# Nanobody substitutions against a DUF4279 protein

The binder covers the face of a β-sheet and its neighbouring loops on a DUF4279 domain-containing protein from Pseudomonas gingeri. This surface mixes acidic and basic side chains with serines and aromatic rings.

Target sequence: MNSYTFSVSLRFSGPDFDPRTVADYLELEPKWVHEKGLPRVSPSGKILGGTYEESYCSFPLCKKRDGNLYEFLLTELNKIKHHSEKIIKHTSLGNSVEFFIGWYGSGNIGETFKSDLMSRLGELNIDLSLDIYQI

Starting nanobody: EVQLVESGGGLVQPGGSLRLSCTTSTSIIRFDKMGWYRQAPGKQRELVASINYYGRTNYADSMKGRFTISRDNARNTVFLEMNNLTTEDTAVYYCNAVRWGEDDDEVEYWGQGTQVTVSS

In silico complex, binder last:
Amino acid sequence: MNSYTFSVSLRFSGPDFDPRTVADYLELEPKWVHEKGLPRVSPSGKILGGTYEESYCSFPLCKKRDGNLYEFLLTELNKIKHHSEKIIKHTSLGNSVEFFIGWYGSGNIGETFKSDLMSRLGELNIDLSLDIYQI
Amino acid sequence: EVQLVESGGGLVQPGGSLRLSCTTSTSIIRFDKMGWYRQAPGKQRELVASINYYGRTNYADSMKGRFTISRDNARNTVFLEMNNLTTEDTAVYYCNAVRWGEDDDEVEYWGQGTQVTVSS
Repeated sequence: MNSYTFSVSLRFSGPDFDPRTVADYLELEPKWVHEKGLPRVSPSGKILGGTYEESYCSFPLCKKRDGNLYEFLLTELNKIKHHSEKIIKHTSLGNSVEFFIGWYGSGNIGETFKSDLMSRLGELNIDLSLDIYQI
Repeated sequence: EVQLVESGGGLVQPGGSLRLSCTTSTSIIRFDKMGWYRQAPGKQRELVASINYYGRTNYADSMKGRFTISRDNARNTVFLEMNNLTTEDTAVYYCNAVRWGEDDDEVEYWGQGTQVTVSS
């Protein structure tokens, strides 16, 4: 299989949470935040009209990194596992959490996401979102 | 380039129903939100309904109970069922789709609109 690179962010979204509370307990600086009910503005500063229907925050974990995507995700998941109760509470209120993955490569690329990763993601209700780019 | 194409508009009598659909030129890009806006002559474009990738919906207050939004994530298609139409629902209806990229850039797409006319 050919080599690949990847970018990963951890994303929280939904109708019933405070992005500042999430940033505080994760002790991470969010790249982008918007709050339900506030005027819509793009990350580039463009005024979009209307108000946000849901709250959102994103936390960049890596950008165009080489290496093993499975091992990276398992490592990052282990870093946040002591926040499990708060993450599960977030989704129990009808919100969502995902690892958003930009996956870059050409030709035949692939990876095995072993069952230990998949089981832990399931326990935390964390989705994987794969956005695959052919380069 | 991504294109949105609305269909299902037309002329209907008061009390009637219409089903709008919006197809996209791609089924492989995840749209985080899809929805419908409308614009009547001399009025501002207003939200009718939206639905995100996880199925969470938002309706303008005046549409609640009469309109139903749904989507088919596999085909990036969004639908609007409109019931009990009145002449005040006469407008051009626009499909809207929103995508968040890896840099949190909001990329917004609009269709060209479909005319809905409610008239006896």

All structures and outcomes here are computed, and none is measured. Numbering runs sequentially along each chain, without an antibody scheme. Each trial alters the template, the best design so far. Substituted residues belong to the binder, and their contact partners to the target.

## Trial 1: lysine in place of Arg56

Arg56, in CDR2, packs against Pro15 and Glu54, forms a salt bridge with Glu54, and hydrogen-bonds to Ser96 and the Gly94 backbone. Can lysine do the same?

Prediction: The variant is predicted to bind far more weakly, with no reliable pose. Lysine keeps the charge but probably cannot bridge several partners as arginine's guanidinium group does.

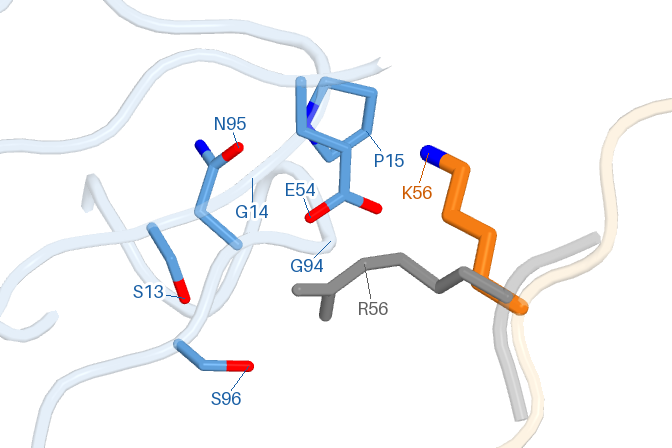
Lysine in place of Arg56 near Pro15, Glu54, Gly94 and Ser96, with the old side chain gray, the new one orange and target residues blue. Here and below, any dashes link polar atoms that lie close in one sampled model; some don't hold up in repeat predictions, and the text doesn't count them.

## Trial 2: methionine in place of Glu102

Glu102, in CDR3, rests against Ser7 and hydrogen-bonds to the target's Tyr104. What does a nonpolar chain do here?

Prediction: Expected binding is about the same. Methionine packs against Ser7, Phe100 and Gly102, perhaps offsetting the lost hydrogen bond and a lost salt bridge from binder Asp103 to Lys63.

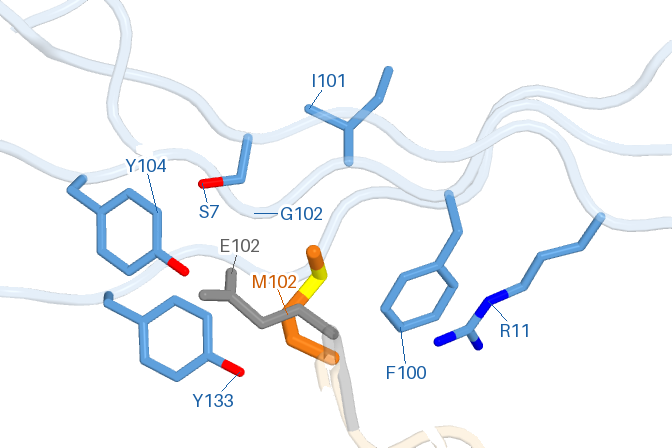
Methionine in place of Glu102, near the target's Ser7, Phe100 and Tyr104.

## Trial 3: aspartate in place of Arg30

Arg30, in CDR1, pairs with Glu98 and hydrogen-bonds to Ser129. What follows from reversing its charge?

Prediction: The nanobody is expected to bind much more weakly, and its placement becomes uncertain. Aspartate probably turns attraction to Glu98 into repulsion.

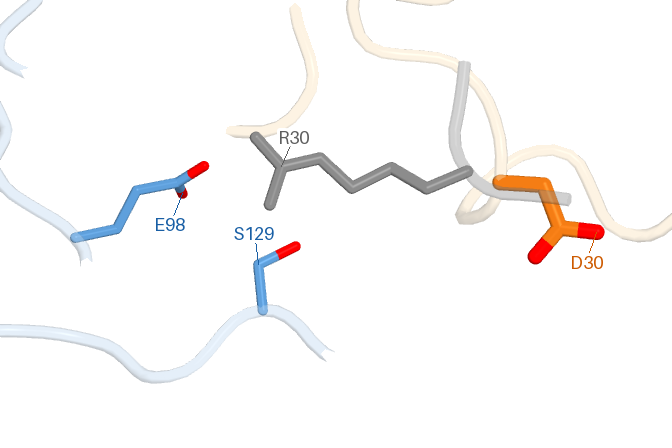
Aspartate in place of Arg30, near Glu98 and Ser129.

## Trial 4: isoleucine in place of Tyr54

Tyr54, in CDR2, lies against Ser96 and hydrogen-bonds to Glu98 and Asp127. How does a branched hydrocarbon compare?

Prediction: This design is predicted to bind far more weakly and finds no dependable pose. Losing the hydrogen bonds may matter in this template, as may isoleucine's shape.

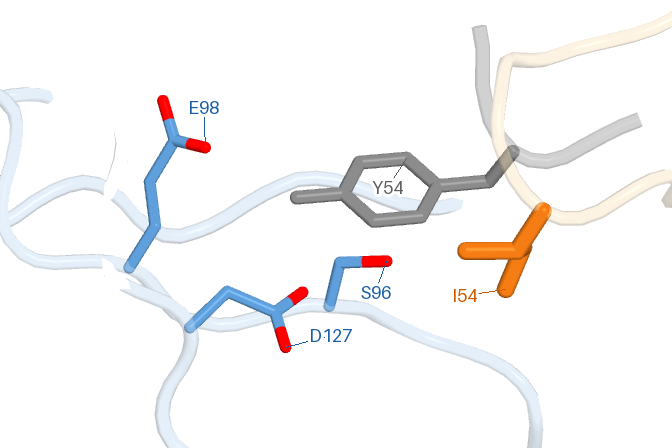
Isoleucine in place of Tyr54, near Ser96, Glu98 and Asp127.

## Trial 5: isoleucine in place of Arg56

Arg56 both packs against Pro15 and bonds to Glu54, Gly94 and Ser96. Is a side chain that offers only packing enough?

Prediction: Modelled binding is much weaker, with no settled pose. The likely cause is that isoleucine's side chain can make none of those polar bonds.

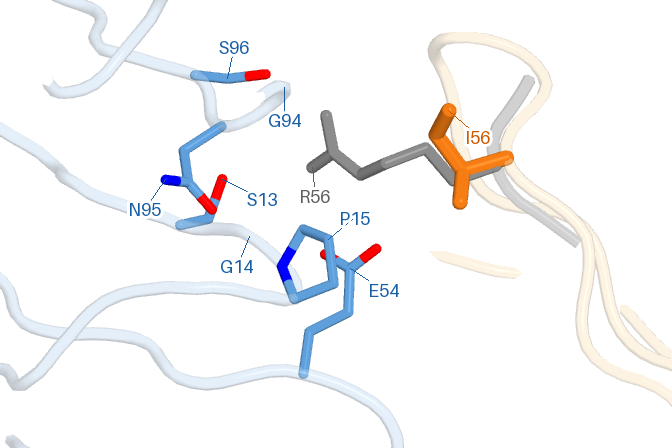
Isoleucine in place of Arg56, near Pro15, Glu54 and Ser96.

## Trial 6: tyrosine in place of Arg56

Can a ring with a hydroxyl take over arginine's contacts with Pro15, Glu54, Gly94 and Ser96?

Prediction: The tyrosine variant is predicted to bind more weakly, though the drop is less severe. Its pose is unreliable, but one hydroxyl seems a poor replacement for a charged group with several donors.

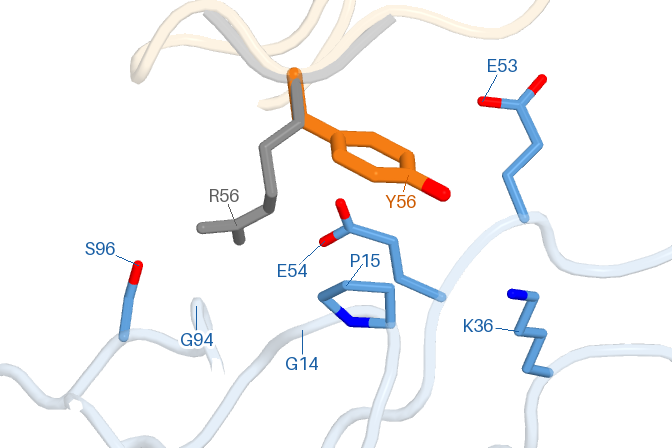
Tyrosine in place of Arg56, near Pro15, Glu54 and Gly94.

## Trial 7: lysine in place of Tyr53

Tyr53, in CDR2, has no consistent contact with the target. What does a positive charge do here?

Prediction: The design is predicted to bind more tightly and becomes the template. Lys53 forms a salt bridge with Glu98, the likely source of the gain. Meanwhile binder Arg30 lets go of Glu98 and Ser129, and binder Tyr54 of Asp127.

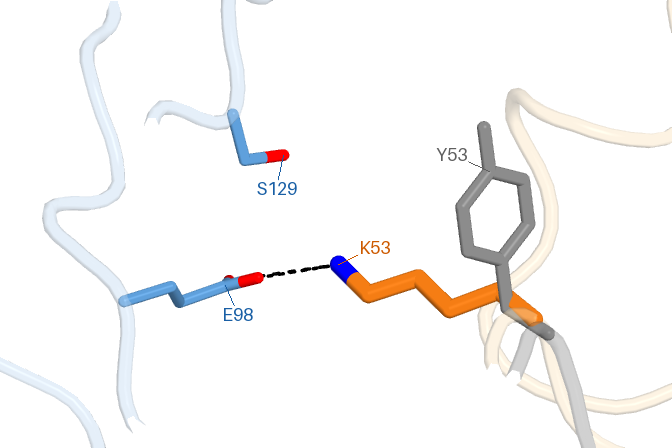
Lysine in place of Tyr53, near Glu98 and Ser129.

## Trial 8: glycine in place of Tyr54

Tyr54 now packs against Ser96 and hydrogen-bonds to Glu98. What happens without its side chain?

Prediction: Computed binding hardly changes. Glycine only grazes Ser96, and binder Arg56 loses its polar bonds, but CDR3 gains contacts with Arg11, Lys31 and Tyr56. These may compensate, and Lys53 may make the ring less necessary.

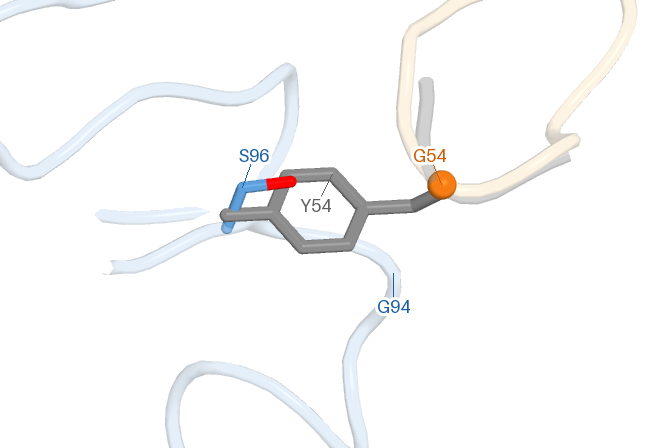
Glycine in place of Tyr54, near Gly94 and Ser96.

## Trial 9: isoleucine in place of Asp105

Asp105, in CDR3, only brushes Pro43. Does a hydrophobic side chain make a difference?

Prediction: The variant is expected to bind about as tightly as the template. Isoleucine finds no lasting contact, so little appears to be gained or lost.

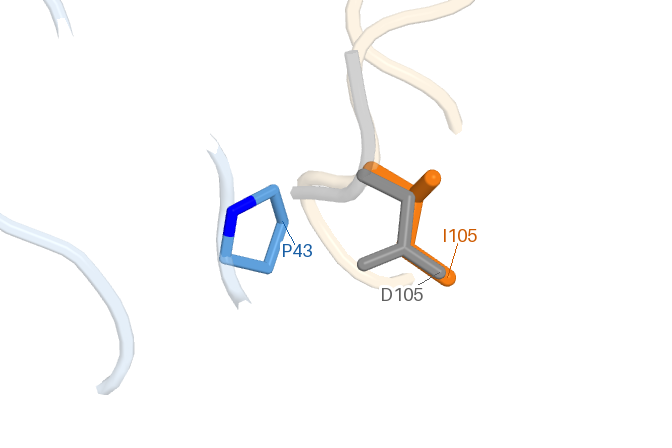
Isoleucine in place of Asp105, near Pro43.

## Trial 10: histidine in place of Tyr54

How does a smaller ring fare where Tyr54 meets Ser96 and Glu98?

Prediction: No real change in binding is predicted. Histidine keeps the Ser96 packing without the Glu98 hydrogen bond, which suggests that bond is dispensable in this template.

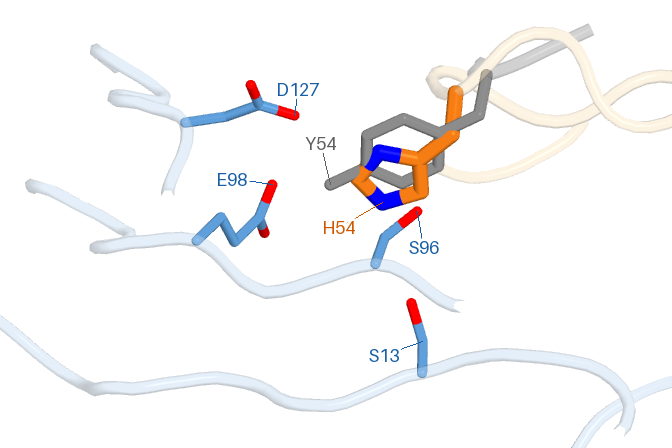
Histidine in place of Tyr54, near Ser96, Glu98 and Asp127.

## Trial 11: tryptophan in place of Tyr54

And how does a larger ring fare against Ser96 and Glu98?

Prediction: With tryptophan, the nanobody is predicted to bind more tightly, and this becomes the template. The indole packs against both residues and hydrogen-bonds to Asp127. Broader coverage and that bond plausibly outweigh a new proximity between binder Asp32 and the like-charged Glu98.

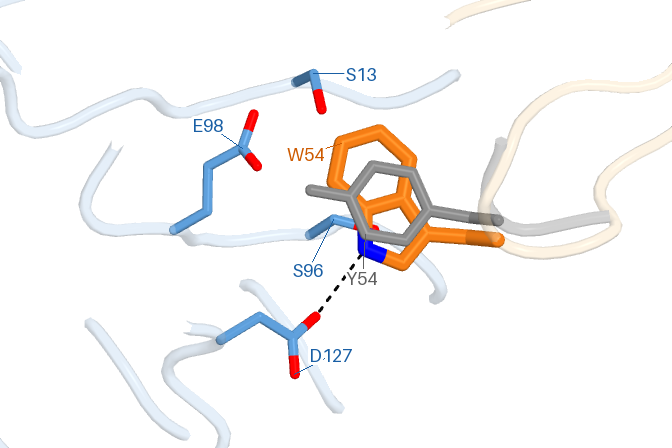
Tryptophan in place of Tyr54, near Ser96, Glu98 and Asp127.

## Trial 12: tyrosine in place of Asp104

Asp104, in CDR3, forms a salt bridge with Arg11, packs against Trp32 and Tyr56, and hydrogen-bonds to Tyr56 and Ser58. What does a neutral ring do here?

Prediction: The design is expected to bind more tightly, so the substitution joins the template. Those contacts give way to a backbone hydrogen bond with Trp32. Binder Trp100 leaves His34 and gains Ser13, while binder Glu102 trades a Ser7 bond for a backbone bond with Lys31. The loop may sit better, though the contacts do not clearly explain the gain.

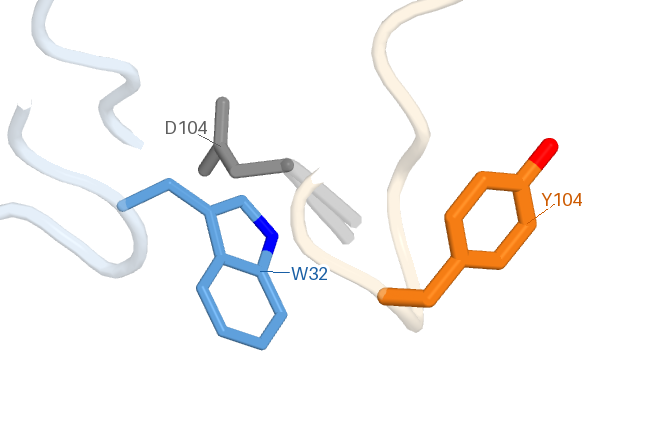
Tyrosine in place of Asp104, near Trp32.

## Trial 13: isoleucine in place of Glu102

Glu102 now makes backbone hydrogen bonds with Lys31 and Trp32 and packs against Phe100. How does isoleucine compare?

Prediction: This variant is predicted to bind more weakly. Isoleucine packs against Ser7 and Phe100, but the backbone bonds disappear, as does binder Asp103's salt bridge with Lys31. Since methionine was tolerated in an earlier template, branching may be the problem.

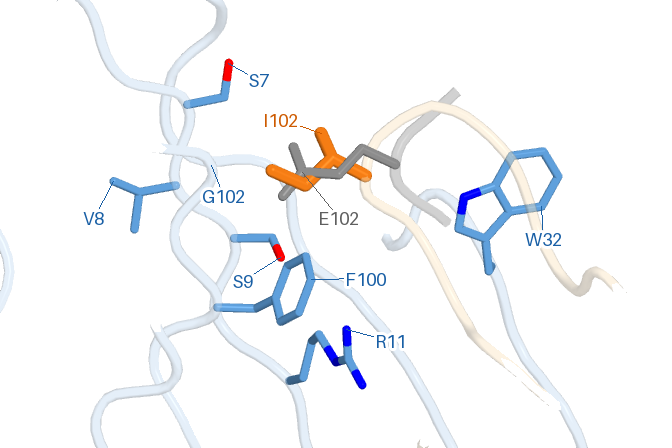
Isoleucine in place of Glu102, near Ser7, Trp32 and Phe100.

## Trial 14: arginine in place of Trp100

Trp100, in CDR3, lies against Arg11, Ser13 and Tyr56. Can a charged chain fill that space?

Prediction: Modelled binding stays level. Arginine keeps only the Tyr56 contact. Binder Trp54 picks up Ser13, and binder Glu102 swaps its backbone bonds for contacts with the target's Ser7 and Tyr104, which may balance the loss.

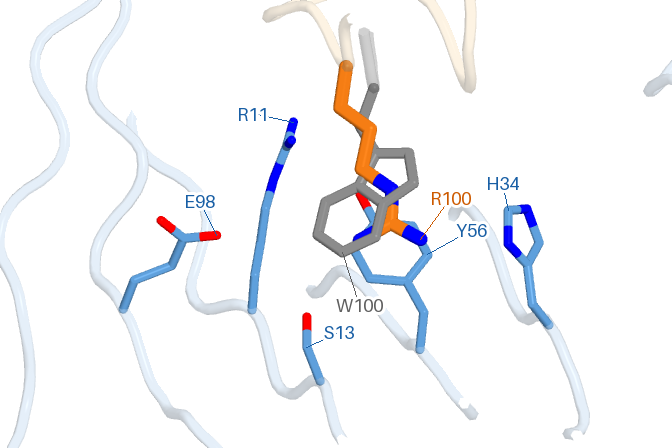
Arginine in place of Trp100, near Arg11, Ser13 and Tyr56.

## Trial 15: aspartate in place of Glu108

Glu108, in CDR3, forms a salt bridge with Arg40. Does its length matter?

Prediction: The two designs are expected to bind about equally. Aspartate keeps the salt bridge, so either acid apparently reaches.

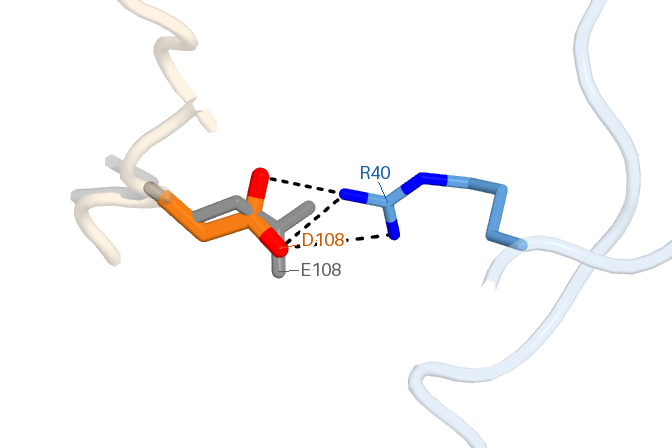
Aspartate in place of Glu108, near Arg40.

## Trial 16: histidine in place of Arg99

Arg99, in CDR3, pairs with Asp131 and hydrogen-bonds to Tyr133. Can histidine serve both?

Prediction: The nanobody is predicted to bind more weakly. Histidine retains only a hydrogen bond to Asp131. Being shorter and mostly uncharged, it probably cannot supply the salt bridge or reach Tyr133.

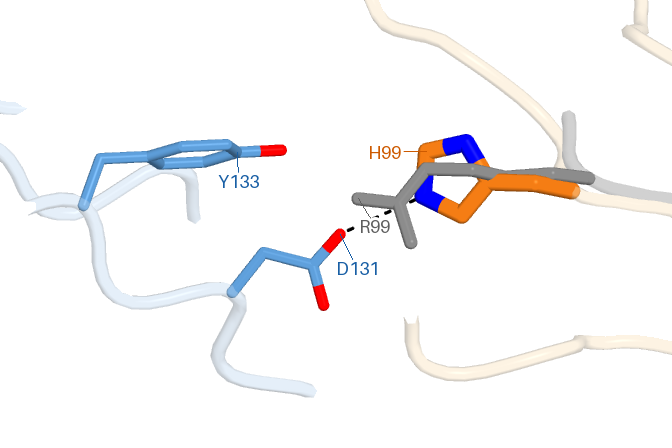
Histidine in place of Arg99, near Asp131 and Tyr133.

## Trial 17: glycine in place of Arg56

Arg56 still engages Pro15, Glu54, Gly94 and Ser96. Can the current template do without it?

Prediction: Computed binding is far weaker. Glycine makes no stable contact, and binder Asp103 and Tyr104 lose bonds to Lys63 and Trp32. New contacts with Arg11 and Tyr56 elsewhere apparently cannot replace the arginine's network.

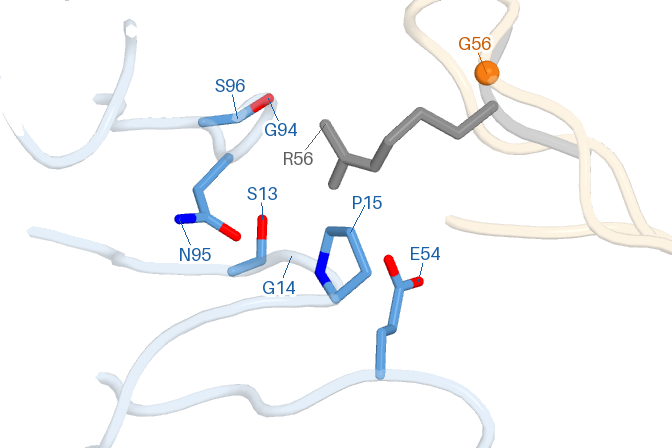
Glycine in place of Arg56, near Pro15, Glu54, Gly94 and Ser96.

## Trial 18: aspartate in place of Gly101

Gly101, in CDR3, hydrogen-bonds to Arg11 through its backbone. What does adding a side chain do?

Prediction: Binding is predicted to be essentially unchanged. Aspartate makes a backbone bond with Trp32 instead, while binder Tyr104 loses its own, suggesting a roughly even exchange.

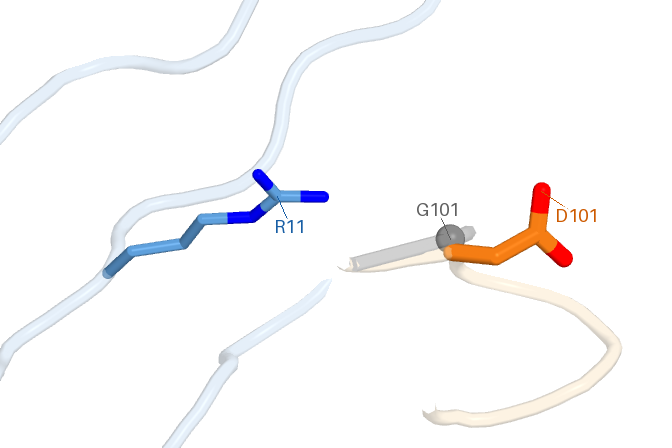
Aspartate in place of Gly101, near Arg11.

## The final design

The best design comes from trial 12 and carries lysine in place of Tyr53, tryptophan in place of Tyr54 and tyrosine in place of Asp104. It is predicted to bind far more tightly than the starting nanobody, with a confidently modelled interface.

Final sequence: EVQLVESGGGLVQPGGSLRLSCTTSTSIIRFDKMGWYRQAPGKQRELVASINKWGRTNYADSMKGRFTISRDNARNTVFLEMNNLTTEDTAVYYCNAVRWGEDYDEVEYWGQGTQVTVSS

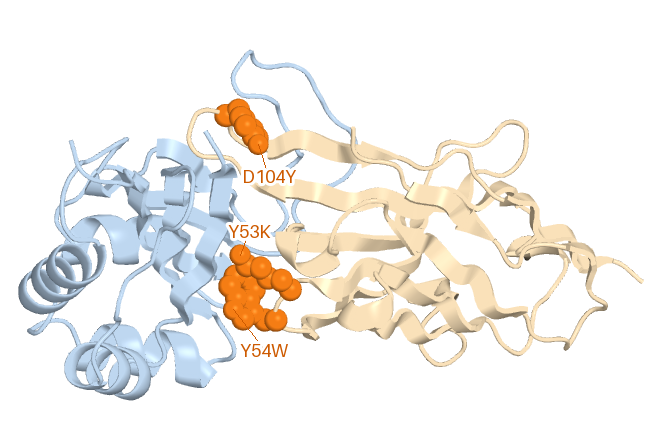
The final complex, with the target pale blue, the binder pale orange and the substituted side chains as orange spheres.

## What this target wants

The predictions favor arginine at binder position 56, reaching Glu54, Gly94 and Ser96, and at 99, reaching Asp131 and Tyr133. Near the target's Glu98 and Asp127, they favor lysine at 53 and tryptophan at 54. Tyrosine is preferred to aspartate at 104, for less clear reasons.

Acidic CDR3 residues meet the target's Lys31, Lys63 and Arg40, and either acid serves at 108. Binder positions 100, 101 and 105 each tolerate the one substitution tried.

The predictions argue against replacing Arg56, even with lysine, and against histidine at 99, aspartate at 30, and isoleucine at 54 or 102, each in the template where it was tried.